Researcher: A tryptophan sits on a helix at this site on limonene-1,2-epoxide hydrolase, from Hyphomicrobiales. What does a minibinder need there?

The target: MPSKKYSAYEGAEPYFELVRRALGDLVDGEHFFDIAADDIAYEVRYDLGWPRVVRGRADLMGQFGGYVGSIRIRSADKLIVNRADNGRVVVIEYEVHGTILATGAKYENRFCSIIELENRKITHWRDYMDSHAAWNALTASIA

The starting binder: MKEKFDPKVRREVNRKLKRRYGMSLDDLTPERYKTQAIEYENDQGEPRVQLVAVDRDTGKLIIVFLPLPN

Modeller: All structures and outcomes here are computed, not measured. That tryptophan is W135, and the binder's three strands lie against it and the nearby surface. Changes are always in the binder, and contacts are with target residues. Each mutant is compared with the template, the best design so far.

Researcher: Y21, on the binder's helix, touches G49, and strand residue Q50 touches A102. What's the binding outcome of Y21->F + Q50->M?

Modeller: A predicted improvement, so both enter the template. The same contacts persist, perhaps better suited to less polar side chains. Binder R48 also reaches G69, while binder K34 loses a hydrogen bond.

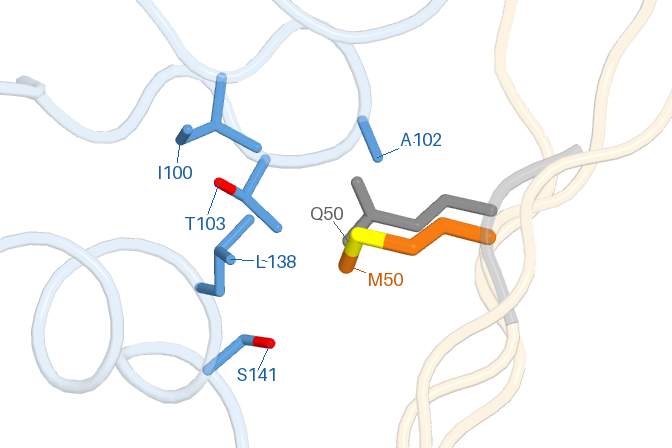
Q50->M near target A102 and T103, with the old side chain gray, the new orange and target residues blue. In every panel, a dashed line is a polar contact in that particular model; the text follows the consensus of the predictions, so the two can differ.

Researcher: On the strands, Q36 hydrogen-bonds to S141 and K60 has no steady partner. Would Q36->T + K60->F raise or lower binding?

Modeller: Lower it sharply, most likely. No reliable pose emerges. Threonine may be too short to reach S141, though phenylalanine could share the blame.

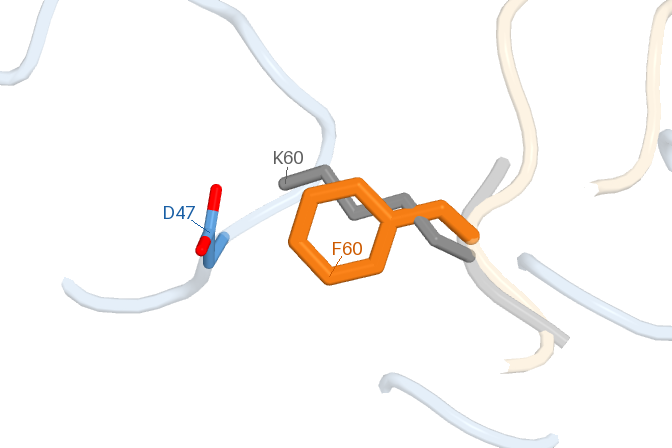
K60->F near target D47, laid onto the template's pose.

Researcher: Strand residues R48 and G59 hydrogen-bond to G69 and W135, respectively. Would R48->K + G59->V hurt binding?

Modeller: Yes, it's predicted to hurt. Lysine only grazes G69, while valine keeps the backbone bond to W135. The lost arginine bond may matter, or valine may strain a backbone suited to glycine.

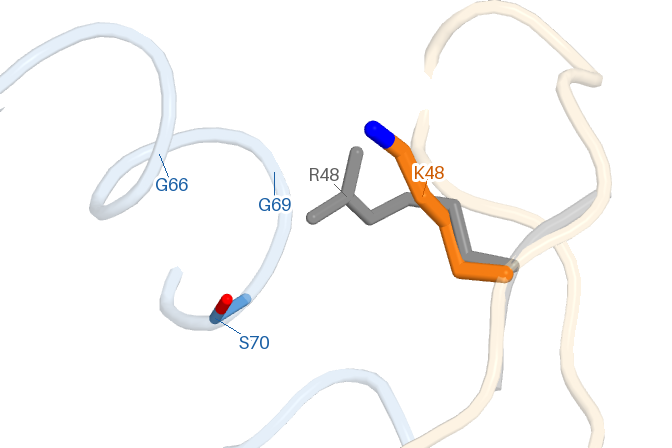
R48->K near target G69 and S70.

Researcher: Helix residue R20 just brushes G49 and W50. What comes of R20->Q?

Modeller: A computed improvement, and it joins the template. Glutamine only skims G49, so contacts don't explain the gain.

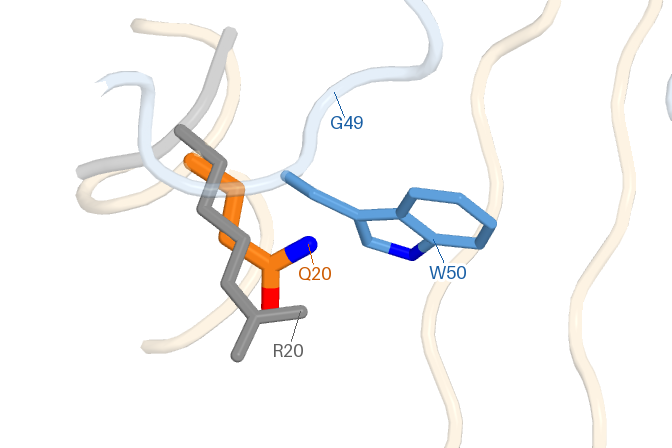
R20->Q near target G49 and W50.

Researcher: Loop residue D43 forms a salt bridge with R72, and strand residue D55 has no lasting contact. Which way would D43->E + D55->K move binding?

Modeller: Up, most likely, and both are kept. Glutamate retains the bridge and also rests against R72 and L101, plausibly thanks to its extra carbon. K55 finds no steady partner but could contribute through charge.

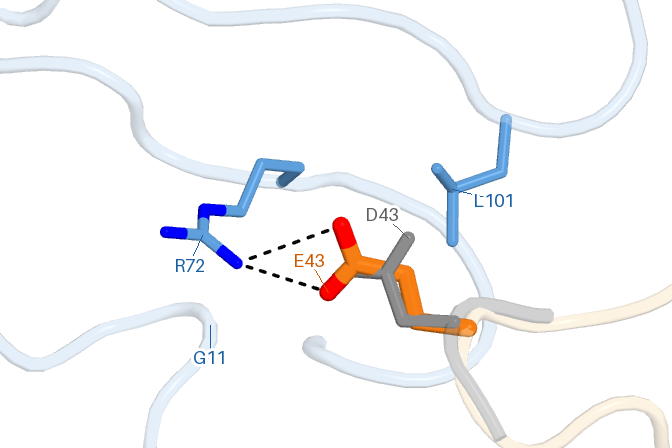
D43->E near target R72 and L101.

Researcher: F21 lies against target L48 and G49, and E43 pairs with R72. Would F21->W + E43->K hurt?

Modeller: Yes, badly, the prediction says, with no dependable placement. Lysine probably repels R72, and tryptophan may be too bulky.

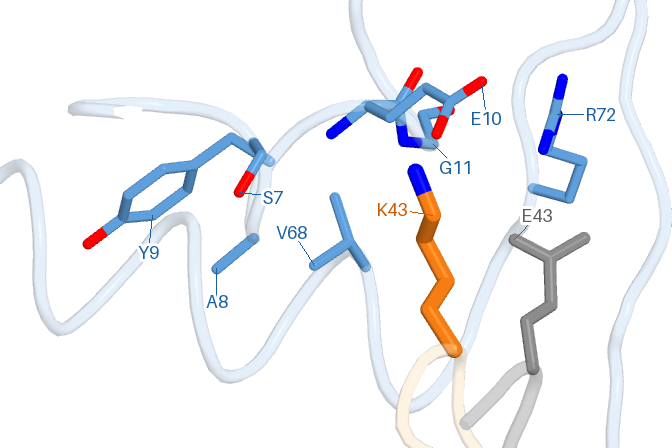
E43->K near target E10 and R72, laid onto the template's pose.

Researcher: E43 has its salt bridge, and strand residue I63 touches L138. What's the outcome of E43->Q + I63->P?

Modeller: A large predicted reduction, and the pose is uncertain. Glutamine lacks the negative charge, and proline, having no backbone NH, may disrupt the strand.

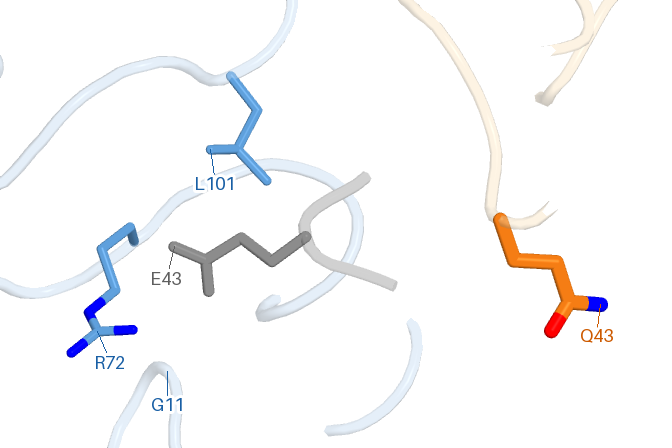
E43->Q near target R72 and L101, laid onto the template's pose.

Researcher: On the strands, Y40 hydrogen-bonds to G69's backbone and touches L101 and A102, while V52 meets I142. Would Y40->F + V52->M raise or lower binding?

Modeller: Lower it considerably, most likely. The binder has no convincing position. Phenylalanine lacks tyrosine's hydrogen-bonding hydroxyl, and methionine may crowd I142.

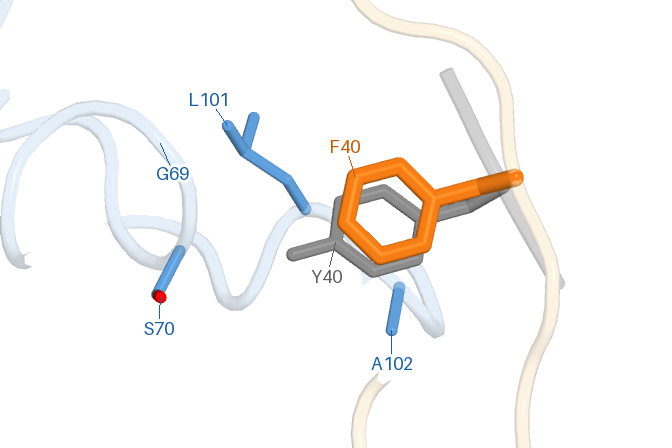
Y40->F near target G69, L101 and A102, laid onto the template's pose.

Researcher: F21 touches target L48 and G49, and V52 touches I142. Would F21->Y + V52->I hurt?

Modeller: Yes, it's expected to. Tyrosine keeps only G49, isoleucine still meets I142, and binder L61 gains T139. Restoring the hydroxyl may undo an earlier benefit, or isoleucine may fit less well.

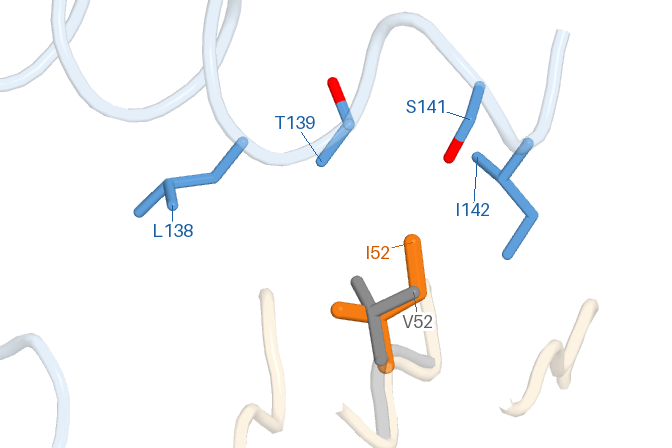
V52->I near target L138 and I142.

Researcher: E43 faces R72, and strand residue F65 rests on S70. What comes of E43->K + F65->Y?

Modeller: A steep predicted reduction, without a trustworthy pose. Lysine again suggests repulsion from R72, leaving tyrosine's own effect unknown.

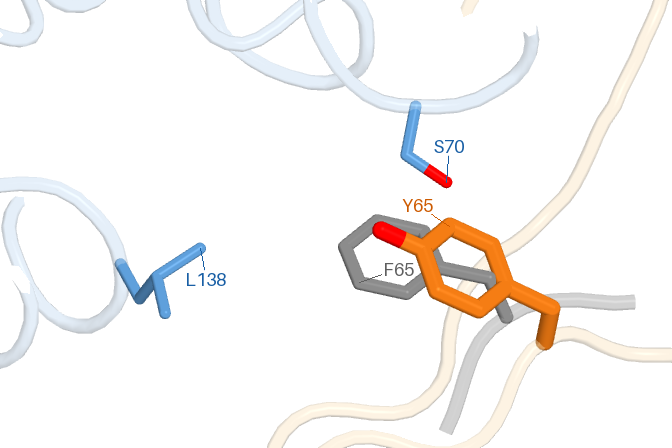
F65->Y near target S70 and L138, laid onto the template's pose.

Researcher: V52 meets I142, and strand residue L61 covers W135 and L138. Where would V52->L + L61->A take binding?

Modeller: Far down, most likely. Leucine keeps I142, but alanine reaches only W135. Binder V54 loses W135 and T139, and G59 loses its hydrogen bond, despite new contacts from binder K34, I63 and F65. The sheet may shift when its hydrophobic bulk is redistributed.

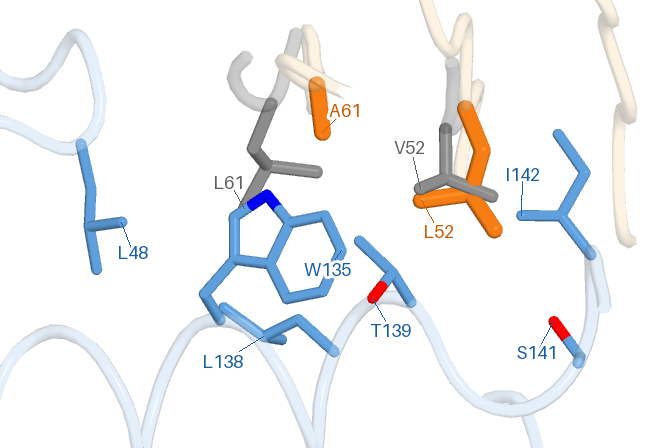
V52->L + L61->A near target W135, L138 and I142.

Researcher: E43 pairs with R72, and strand residue V54 sits against W135 and T139. Would E43->N + V54->R hurt?

Modeller: Yes, severely, by prediction, and no pose is credible. Asparagine cannot form the salt bridge, and arginine probably forces a long, charged chain into a snug spot.

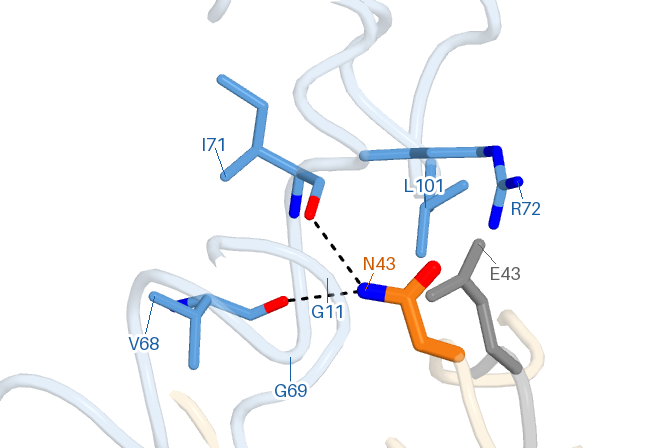
E43->N near target R72 and L101.

Researcher: Q36 hydrogen-bonds to S141, R48 bonds to G69's backbone, and strand residue L51 has no steady contact. What's the outcome of Q36->K + R48->M + L51->V?

Modeller: A predicted improvement, and all three enter the template. Lysine bonds to S141's backbone and lies along S141 and I142, which may explain the gain. V51 still has no steady partner. Methionine hardly reaches G69, so the arginine bond appears dispensable here, and the earlier loss with R48->K may owe more to G59->V.

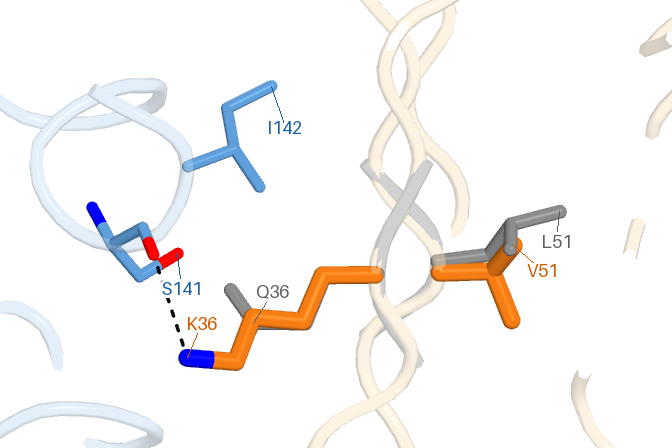
Q36->K + L51->V near target S141 and I142.

Researcher: F21 touches G49, and V54 now meets W135, T139 and I142. Would F21->Q + V54->M raise or lower binding?

Modeller: Lower it greatly, most likely, with the placement unresolved. Glutamine gives up the flat nonpolar ring, and methionine may overfill valine's space.

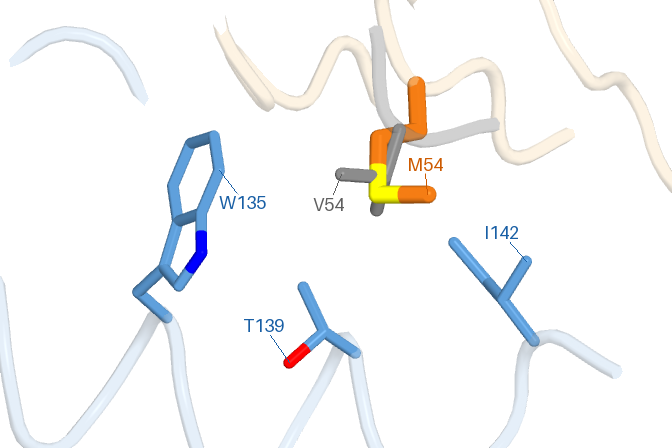
V54->M near target W135, T139 and I142.

Researcher: Strand residue I38 touches A102, and L61 touches L138 and T139. Would I38->V + L61->I hurt?

Modeller: Yes, it's predicted to hurt a great deal. Yet valine keeps A102, and isoleucine adds target L48 and W135. The contacts don't account for this loss.

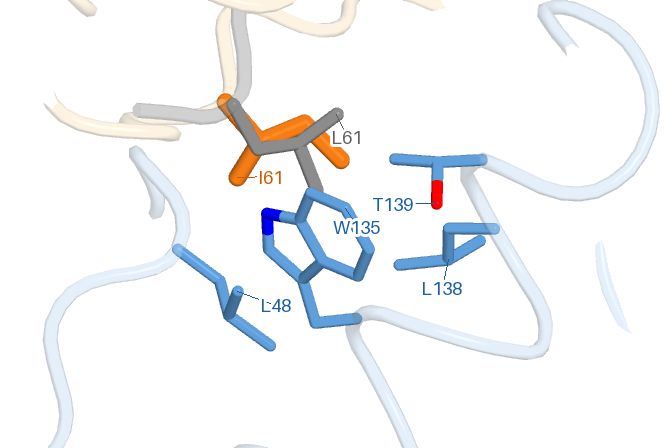
L61->I near target L48, W135, L138 and T139.

Researcher: Y40 bonds to G69 and touches L101 and A102, while E43 meets R72 and L101. What comes of Y40->H + E43->F?

Modeller: A large computed reduction. Histidine preserves tyrosine's contacts, but phenylalanine leaves R72 and L101 for E10. Binder N42 and M48 settle against G69, apparently without making up for the lost salt bridge.

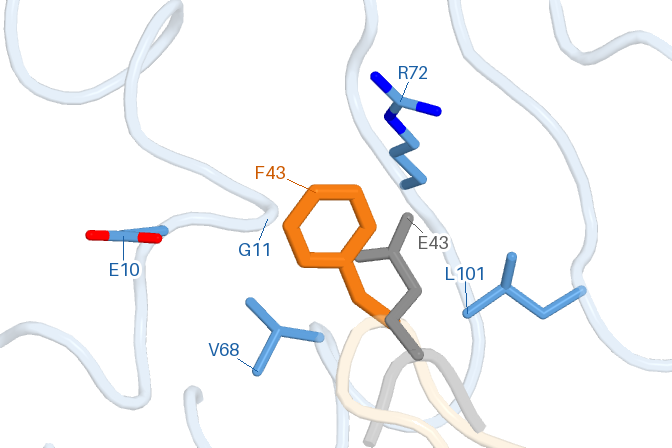
E43->F near target E10, R72 and L101.

Researcher: Which design is best overall?

Modeller: The template carrying R20->Q + Y21->F + Q36->K + D43->E + R48->M + Q50->M + L51->V + D55->K. Its predicted binding is far better than the start's, and its modelled interface is confident.

Its sequence: MKEKFDPKVRREVNRKLKRQFGMSLDDLTPERYKTKAIEYENEQGEPMVMVVAVKRDTGKLIIVFLPLPN

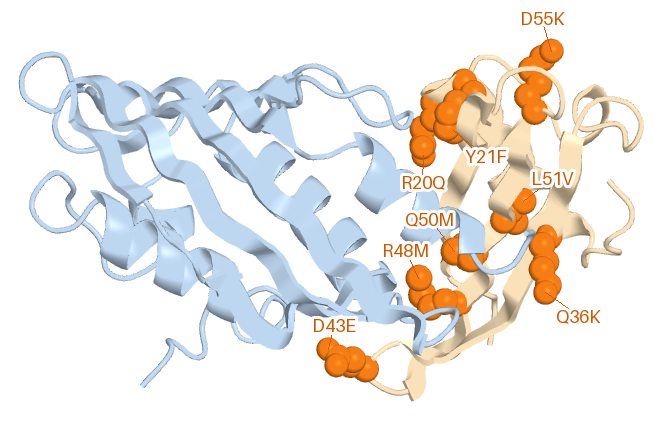
The final complex, with the target pale blue, the binder pale orange and side chains that differ from the start as orange spheres.

Researcher: So what does this target want?

Modeller: The predictions favor a hydrophobic sheet face against the target's W135, L138, T139 and I142, made of compact V52 and V54 with L61 and I63. Binder I38 and M50 cover A102, F65 rests on S70, and F21 on G49.

Around that face, they favor an acid at binder position 43, preferably glutamate, opposite R72. Binder Y40, K36 and Q20 hydrogen-bond to the backbones of G69, S141 and G49, respectively, and G59's backbone bonds to W135.

They argue against removing or reversing the charge at binder position 43, enlarging V52 or V54, replacing L61, or putting proline in a strand. Those changes all come in combinations, so each one's individual cost remains an inference.